# Antibody Fv variants against an ABM domain-containing protein

The target is an ABM domain-containing protein from Alphaproteobacteria.

Target sequence: MSVTIILEIKAKPGTGSEIIDNLREVLPDTRRYDGCVGLKTYQNQENPDVIVLVEEFESREKYSKYLSWRQNTGVFDKLASKLQEPPSIRYFDLTDV

Starting Fv, with heavy (HC) and light (LC) chains each numbered sequentially: VH: QVQLVQSGAEVKKPGSSVKVSCKASGGNFRKYAISWVRQAPGQGLEWMGWILPINGKTNYAQKFQGRVIITADESSNTAYMELNSLKSEDTAVYYCAKSPVLFVLPNGNGVITGFDIWGQGTMVTVSS VL: DIVLTQTPLSLPVSLGDQASISCRSSQSIDPDDGFPSLHWYLQKPGQSPKLLIYKISKRASGVPDRFSGSGSGTDFTLKISRVEAEDLGVYFCSQTDESQRITFGAGTKLELK

The predicted pose of the binder on its target:
Amino acid sequence: MSVTIILEIKAKPGTGSEIIDNLREVLPDTRRYDGCVGLKTYQNQENPDVIVLVEEFESREKYSKYLSWRQNTGVFDKLASKLQEPPSIRYFDLTDV
Amino acid sequence: QVQLVQSGAEVKKPGSSVKVSCKASGGNFRKYAISWVRQAPGQGLEWMGWILPINGKTNYAQKFQGRVIITADESSNTAYMELNSLKSEDTAVYYCAKSPVLFVLPNGNGVITGFDIWGQGTMVTVSS
Amino acid sequence: DIVLTQTPLSLPVSLGDQASISCRSSQSIDPDDGFPSLHWYLQKPGQSPKLLIYKISKRASGVPDRFSGSGSGTDFTLKISRVEAEDLGVYFCSQTDESQRITFGAGTKLELK
């Protein structure tokens, strides 16, 4: 069963565009990673430092392997240094509506 | 340069409670988990639980469930550990330690790493 | 809870020796899952523990490169290529499970012969 992931990021004040630039560099590799179906990145209109990634993976298992890979490459550590708080992750199913 | 400074040593009687403080300086308290780890004389390390100051979520080792209360005050960057119904076997050095939180899961738990900074320890002696 | 079994419990060495400490877990720790992890700490006499290795093989800030960590599955190893006097003390492995609960191994005392 595929899974939809909502990843919310809160950048340090005034640095949302820097996070977007960093994501532009790393997300092509995410899209190529085994099990990634696709993703879209959104910036909050009221607070540009809040960024949401809506991702679809073939399974939670494949998404967990992707997260481990990003941790091992240091990409998450570098991202975490630019945030005012830890990112949040939520998992969703596609409905028929 | 994060530092964790703990309150001073305590001598307690069986059946009483102890509350140890852990003040963090030099970092972002909202990005950490604070754990409490104890060490009885001549023994190994025993994890008691952690708290995420950002949301107040706690996670306790099964052995201490119901006896330990871990709290945090974000305004003072201070975590606290209260251990109730003390026994002589609770005589130990009590450490606080911090770990970075990588992300927050839907249930409010934080995914954490190793304890990169430790407090100096607080000796708690329980004797009649 | 995941049990960590360290061997040996005591490791006598001469300065300049290589040293190897084993940590075996009761359940597989798979770094590809992203959440479970294994770490190593050194506690010198009279001091708080200090982080040496996190996430199996990553050295903490300020840790000399003579320390290395490796392993997968249930078997993990800390190696010291050339033991120095400052390396003496008790080494603990530790793990964080999928529920973000933590356990420690019993410790390995590195001491002079």
């Amino acid at each position: 069963m595929s899974v939809t992931i909502i990843l919310e990021i809160k950048a340090k004040p005034g640095t949302g565009s820097e996070i977007i630039d960093n994501l532009r560099e790393v997300l092509p590799d995410t899209r190529r990673y085994d099990g990634c179906v696709g993703l879209k990145t959104y910036q909050n209109q009221e607070n540009p430092d809040v960024i949401v990634l809506v991702e679809e993976f073939e399974s939670r298992e494949k998404y967990s392997k992707y997260l481990s890979w990003r941790q091992n490459t240091g990409v998450f550590d570098k991202l975490a240094s630019k945030l005012q708080e830890p990112p949040s992750i939520r998992y969703f199913d596609l409905t028929d509506v | 340069q994060v530092q964790l400074v703990q309150s001073g040593a305590e001598v307690k009687k069986p059946g009483s409670s102890v509350k140890v403080s852990c003040k963090a300086s030099g970092g972002n308290f909202r990005k950490y988990a604070i754990s409490w780890v104890r060490q009885a004389p001549g023994q190994g390390l025993e994890w008691m639980g952690w708290i995420l100051p950002i949301n107040g979520k706690t996670n306790y080792a099964q052995k201490f469930q119901g006896r330990v209360i871990i709290t945090a005050d974000e305004s003072s960057n201070t975590a606290y550990m209260e251990l109730n119904s003390l026994k002589s076997e609770d005589t130990a050095v009590y450490y606080c330690a911090k770990s970075p939180v990588l992300f927050v899961l839907p249930n409010g738990n934080g995914v954490i790493t190793g304890f990169d900074i430790w407090g100096q320890g607080t000796m708690v002696t329980v004797s009649s | 809870d995941i049990v960590l079994t360290q061997t040996p419990l005591s490791l006598p060495v001469s300065l300049g020796d290589q040293a190897s400490i084993s940590c075996r877990s009761s359940q597989s720790i798979d770094p590809d899952d992203g959440f479970p992890s294994l770490h190593w700490y050194l506690q010198k006499p009279g001091q708080s523990p200090k982080l040496l290795i996190y996430k199996i093989s990553k050295r903490a800030s300020g840790v000399p490169d003579r320390f290395s960590g490796s392993g997968s599955g249930t078997d993990f190893t800390l190696k010291i290529s050339r033991v120095e006097a400052e390396d003496l003390g008790v080494y603990f492995c530790s793990q964080t499970d999928e529920s973000q609960r933590i356990t420690f191994g019993a410790g390995t005392k590195l001491e002079l012969k």

Every structure and binding verdict here comes from computation, not experiment.

## 1. LC p.Pro36Thr

Predicted binding with LC p.Pro36Thr improves. Neither residue at this CDR-L1 position makes lasting contact with the target, but HC Leu102 now reaches target Phe76 and HC Val104 reaches Ser88. The benefit is presumably indirect, perhaps because removing proline lets the loops settle differently. This variant becomes the template.

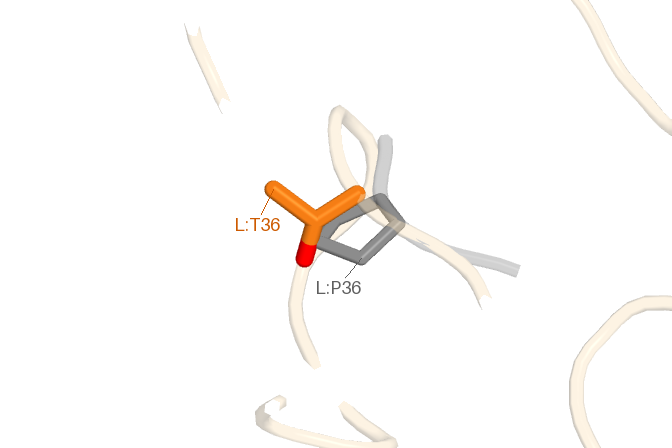
LC p.Pro36Thr, with the old side chain gray and the new one orange; target residues, blue in other close-ups, are too distant to be drawn. The close-ups each come from a single predicted structure, whose polar contacts are dashed; some don't hold up in repeat predictions, and the text doesn't count them.

## 2. LC p.Gly34Leu

Modelled affinity following LC p.Gly34Leu turns out lower. In CDR-L1, the Gly34 backbone hydrogen-bonds to Ser64 and Gln71 on a target helix. Leucine trades those bonds for packing against Leu67 and Ser68, and LC Pro31 loses its bond to Ser68. A side chain probably obstructs the backbone's close approach, and the template keeps glycine.

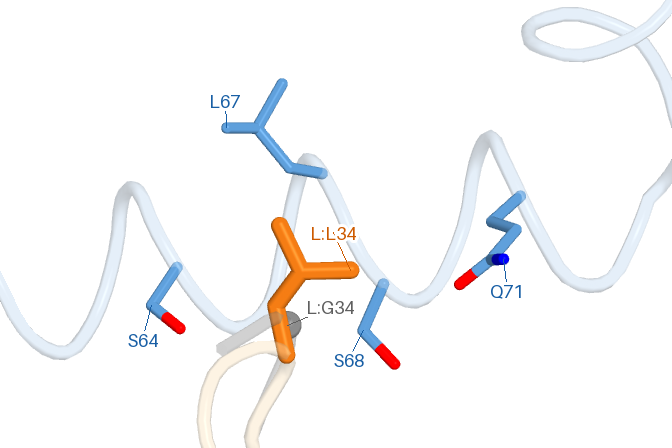
LC p.Gly34Leu beside target Ser64, Leu67, Ser68 and Gln71.

## 3. LC p.Gly34Trp

If LC p.Gly34Trp is introduced, the predicted verdict is severe impairment. Tryptophan rests against target Ser64, Leu67 and Ile89 but retains only part of glycine's hydrogen bonding. Although LC Asp32 gains bonds to the helix, HC Val104 and Pro106 lose packing with target Ser88, Ile89 and Tyr91. The bulky ring seems to disturb CDR-H3 too, and is not kept.

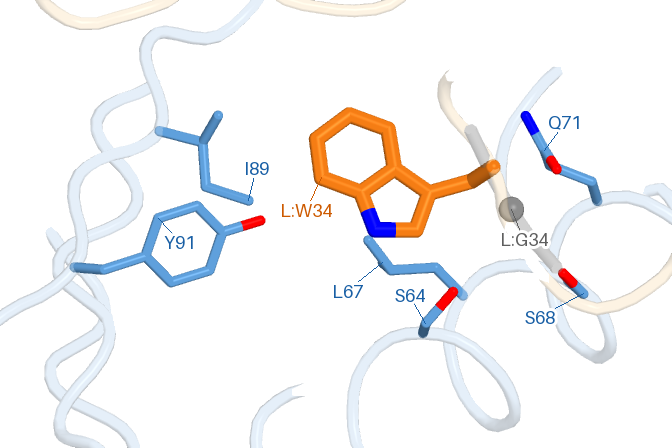
LC p.Gly34Trp with target Ser64, Leu67, Ser68, Gln71, Ile89 and Tyr91.

## 4. LC p.Gly34Thr

Introduce LC p.Gly34Thr and the expected result is a decline in binding. Threonine still hydrogen-bonds to target Ser64 and Gln71 and adds packing with Leu67 and Ser68. However, the backbone-to-backbone bond with Ser64 disappears, as does the bond from LC Pro31 to Ser68. Even a small polar side chain appears to spoil the fit, so glycine stays.

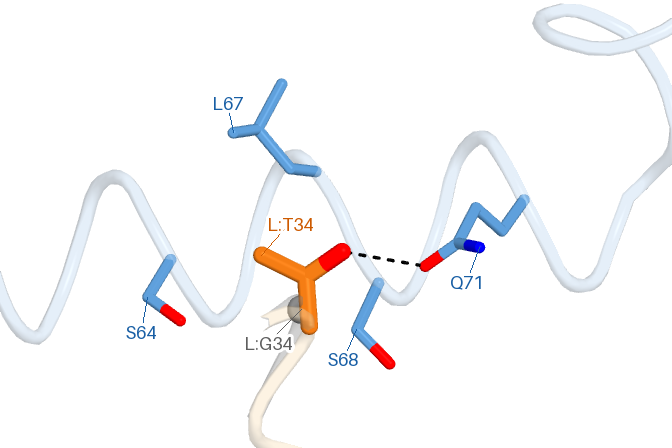
LC p.Gly34Thr near target Ser64, Leu67, Ser68 and Gln71.

## 5. LC p.Pro31Leu

Introduced into this binder, LC p.Pro31Leu is a neutral change for predicted binding. Both residues hydrogen-bond to target Ser68 through their backbone, which likely explains why the side chain matters little. The template retains proline.

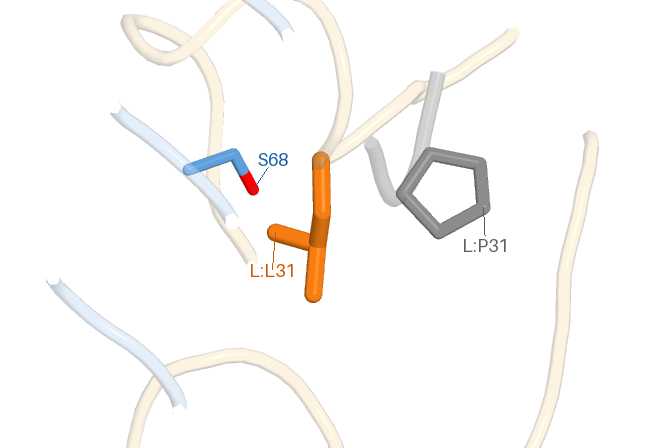
LC p.Pro31Leu next to target Ser68.

## 6. LC p.Lys58Thr

Once LC p.Lys58Thr is made, the modelled interaction is about as strong as the template's. Lys58, in CDR-L2, hydrogen-bonds to the backbone of target Gln71, whereas the shorter threonine makes no persistent contact. That bond appears dispensable, but the mutation brings no gain and is not adopted.

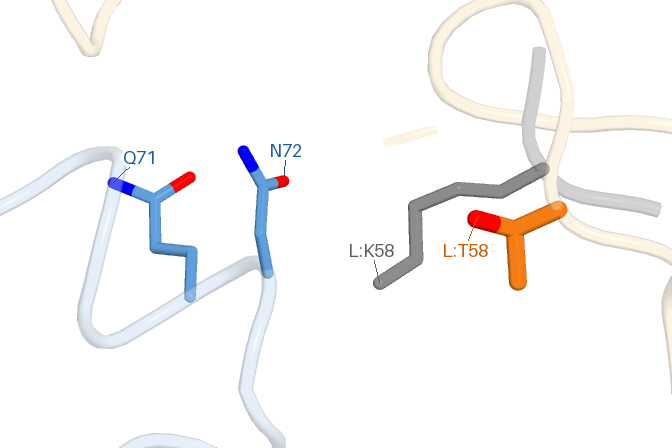
LC p.Lys58Thr with target Gln71 and Asn72.

## 7. LC p.Asp33Asn

Computed binding with LC p.Asp33Asn improves. Aspartate and asparagine both hydrogen-bond to target Ser64, and LC Lys58 loses its bond to Gln71, so the contacts do not explain the gain. Possibly a neutral amide is easier to bury against the helix than a carboxylate. Asn33 joins Thr36 in the template.

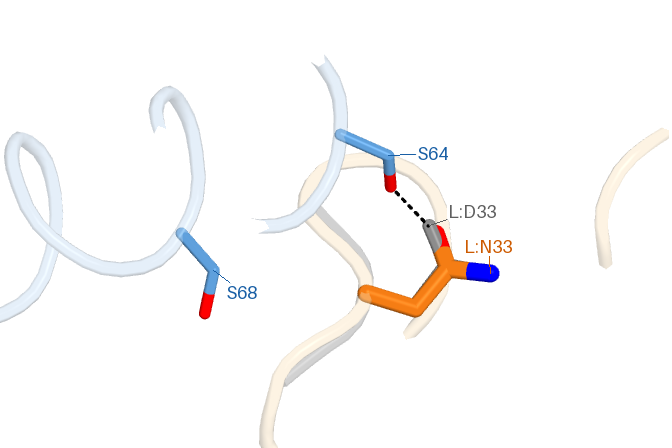
LC p.Asp33Asn beside target Ser64 and Ser68.

## 8. HC p.Pro106Glu

Predicted affinity following HC p.Pro106Glu turns out higher. In CDR-H3, Pro106 lies against Ile89, Arg90 and Tyr91 of a target strand. Glutamate touches only Arg90, while HC Val104 shifts its packing from Ser88 to Pro86. An acid beside arginine plausibly offers favorable electrostatics, although no salt bridge is modelled. The mutation is carried forward.

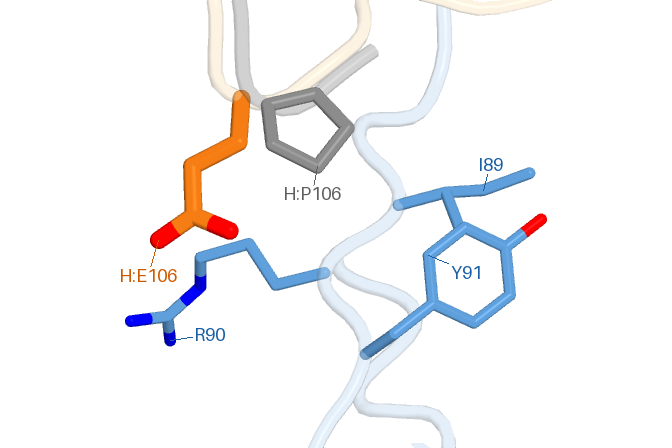
HC p.Pro106Glu along target Ile89, Arg90 and Tyr91.

## 9. HC p.Phe103Ser

If HC p.Phe103Ser is introduced, the computed verdict is major impairment. Phe103 of CDR-H3 nestles among target Leu67, Phe76 and Ile89, a hydrophobic patch spanning helical and strand residues. Serine reaches only Ile89, probably leaving the patch underfilled. LC Lys55 also exchanges packing with Ser68 for a hydrogen bond to Gln71. Phenylalanine stays.

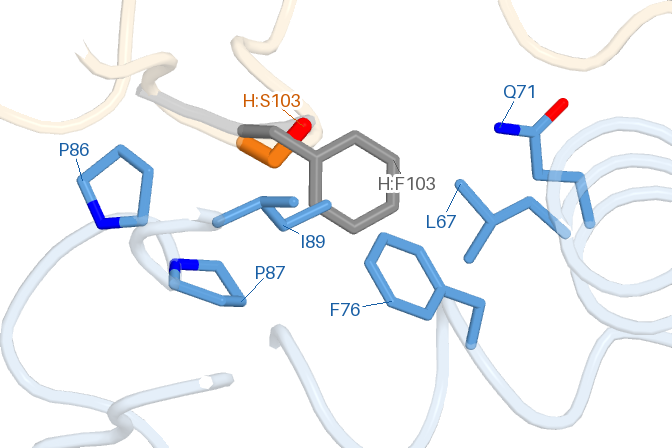
HC p.Phe103Ser among target Leu67, Gln71, Phe76, Pro86, Pro87 and Ile89.

## 10. HC p.Leu102Phe

Introduce HC p.Leu102Phe and predicted binding declines. Leu102 touches target Gln71 and Phe76, but phenylalanine, despite its size, keeps only Gln71. LC Lys55 makes the same exchange as in variant 9, and LC Lys58 gains contact with Asn72. A flat, rigid ring seems to fit here less well than branched leucine, which remains.

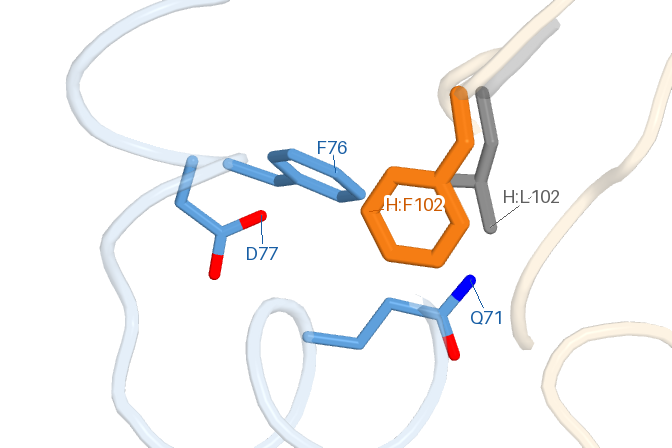
HC p.Leu102Phe near target Gln71, Phe76 and Asp77.

## 11. LC p.Phe35Thr

Introduced into this binder, LC p.Phe35Thr is a setback for predicted binding. The CDR-L1 phenylalanine covers target Ser64 and Leu67, whereas threonine only grazes Ser64. HC Val104 also loses Pro86, and LC Lys55 repeats its exchange. Lost nonpolar coverage of the helix is the likely cost, and the template is unchanged.

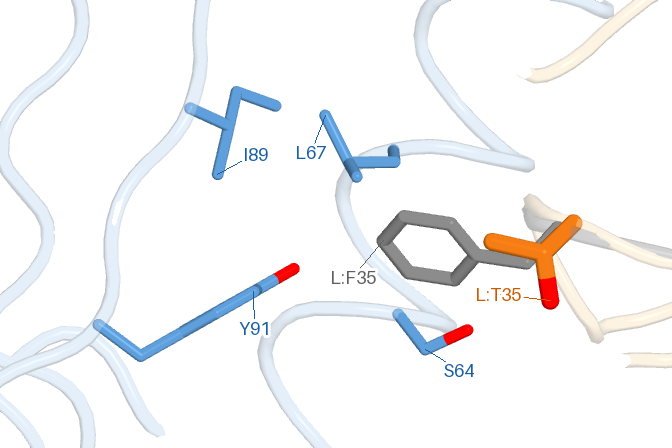
LC p.Phe35Thr with target Ser64, Leu67, Ile89 and Tyr91.

## 12. HC p.Leu105Ile

Once HC p.Leu105Ile is made, the modelled interaction is undermined. Both isomers merely brush target Ile89, so direct contact offers no explanation. The neighbors rearrange: HC Val104 moves from Pro86 to Ser88, HC Glu106 gains a bond to the Tyr91 backbone, and LC Lys55 shifts as before. Branching nearer the backbone may alter the shape of CDR-H3, and leucine is retained.

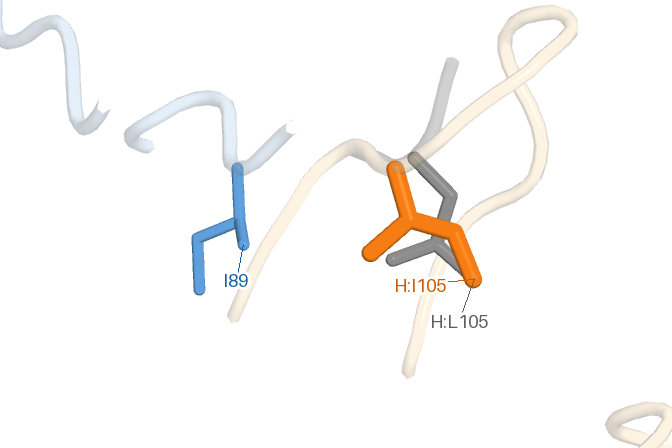
HC p.Leu105Ile next to target Ile89.

## 13. LC p.Phe35Ile

Predicted binding with LC p.Phe35Ile worsens. Isoleucine holds neither of phenylalanine's contacts with target Ser64 and Leu67, and LC Asn33 and Gly34 lose their hydrogen bonds to Ser64. Together with variant 11, this suggests that the position needs the ring's reach and shape, and that hydrophobicity alone is insufficient. Phe35 stays.

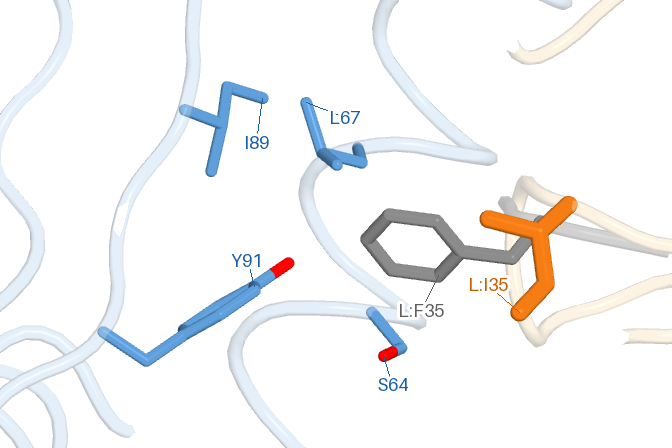
LC p.Phe35Ile near target Ser64, Leu67, Ile89 and Tyr91.

## 14. HC p.Ile54Asp

Computed affinity following HC p.Ile54Asp turns out far lower. Ile54, in CDR-H2, leans against Glu85 in a target loop. Aspartate replaces that packing with a negative charge close to the glutamate, and LC Lys55 loses packing with Ser68. Charge repulsion probably compounds the lost contact, and the mutation is dropped.

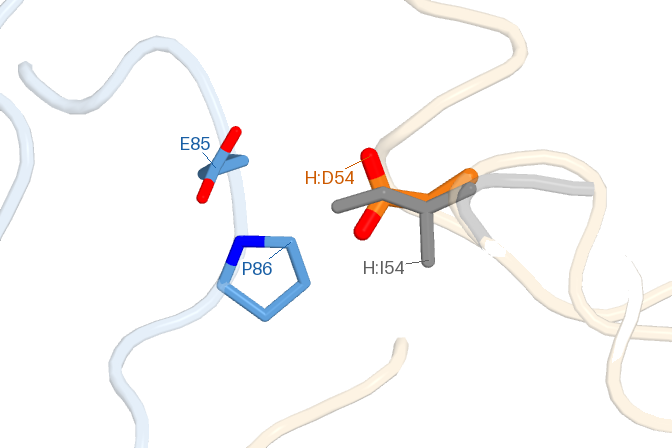
HC p.Ile54Asp beside target Glu85 and Pro86.

## 15. HC p.Glu106Tyr

If HC p.Glu106Tyr is introduced, the predicted verdict is substantial impairment. Tyrosine forms a backbone-to-backbone hydrogen bond with target Ile89 but gives up glutamate's contact with Arg90. HC Val104 loses Pro86, and LC Lys55 again shifts. Proline is also uncharged yet fares better in its own background, so bulk may add to the cost of losing the acid. The template keeps glutamate.

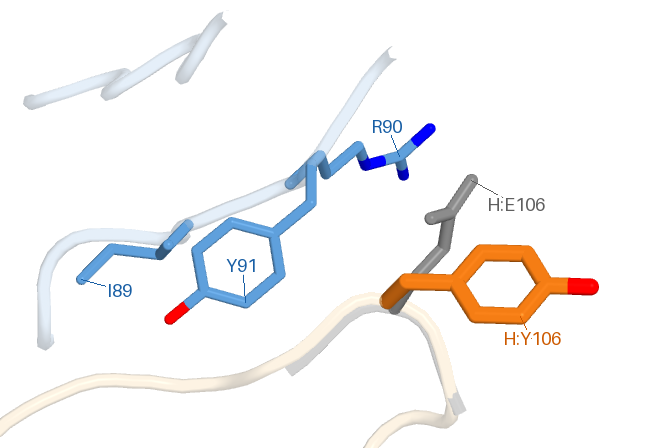
HC p.Glu106Tyr along target Ile89, Arg90 and Tyr91.

## 16. LC p.Gly34Asp

Introduce LC p.Gly34Asp and what the model gives is a decline in binding. Aspartate touches target Ser64 and Leu67 and hydrogen-bonds to Ser68 and Gln71, while LC Lys55 and Lys58 gain bonds too. Yet glycine's bonds to Ser64 vanish, LC Asn33 and Phe35 lose Ser64, and HC Leu102 loses Gln71. Again a side chain seems to unseat the loop, so glycine remains.

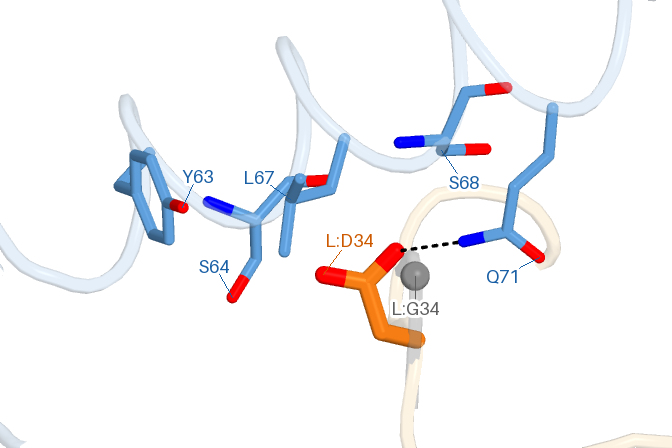
LC p.Gly34Asp with target Tyr63, Ser64, Leu67, Ser68 and Gln71.

## The best design

Variant 8 is the best overall, combining LC p.Asp33Asn + p.Pro36Thr with HC p.Pro106Glu. Its predicted binding is far better than the starting Fv's, and its interface is modelled with confidence.

Final sequence: VH: QVQLVQSGAEVKKPGSSVKVSCKASGGNFRKYAISWVRQAPGQGLEWMGWILPINGKTNYAQKFQGRVIITADESSNTAYMELNSLKSEDTAVYYCAKSPVLFVLENGNGVITGFDIWGQGTMVTVSS VL: DIVLTQTPLSLPVSLGDQASISCRSSQSIDPDNGFTSLHWYLQKPGQSPKLLIYKISKRASGVPDRFSGSGSGTDFTLKISRVEAEDLGVYFCSQTDESQRITFGAGTKLELK

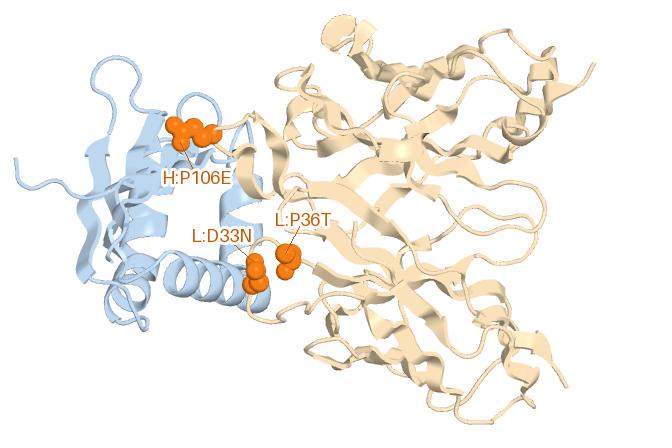
The whole final complex, with the target pale blue, the binder pale orange and the side chains that differ from the start as orange spheres.

## What this target wants

The predictions favor a hydrophobic CDR-H3 core: aromatic HC Phe103 against target Leu67, Phe76 and Ile89, and aliphatic HC Leu102 against Gln71 and Phe76. HC Val104, never mutated, pairs its backbone with target Pro87 and Ile89. Leucine is preferred over isoleucine at HC 105, and glutamate over proline or tyrosine at HC 106, beside target Arg90.

Along the target's Ser64 to Gln71 helix, they favor glycine at LC 34, where every replacement tried is worse, with neutral asparagine at LC 33 and an aromatic ring at LC 35. Threonine at LC 36 seems to help indirectly, while LC 31 and 58 tolerate the mutations tried. At the target loop, nonpolar HC Ile54 suits Glu85, and the untested HC Asn28 and Lys31 hydrogen-bond to the nearby target backbone.

The predictions argue against an acid near target Glu85, smaller side chains at HC 103 or LC 35, and aromatic bulk at HC 102 or 106. Added contacts alone are a poor guide: the LC Lys55 bond to Gln71 recurs in many variants with weaker predicted binding.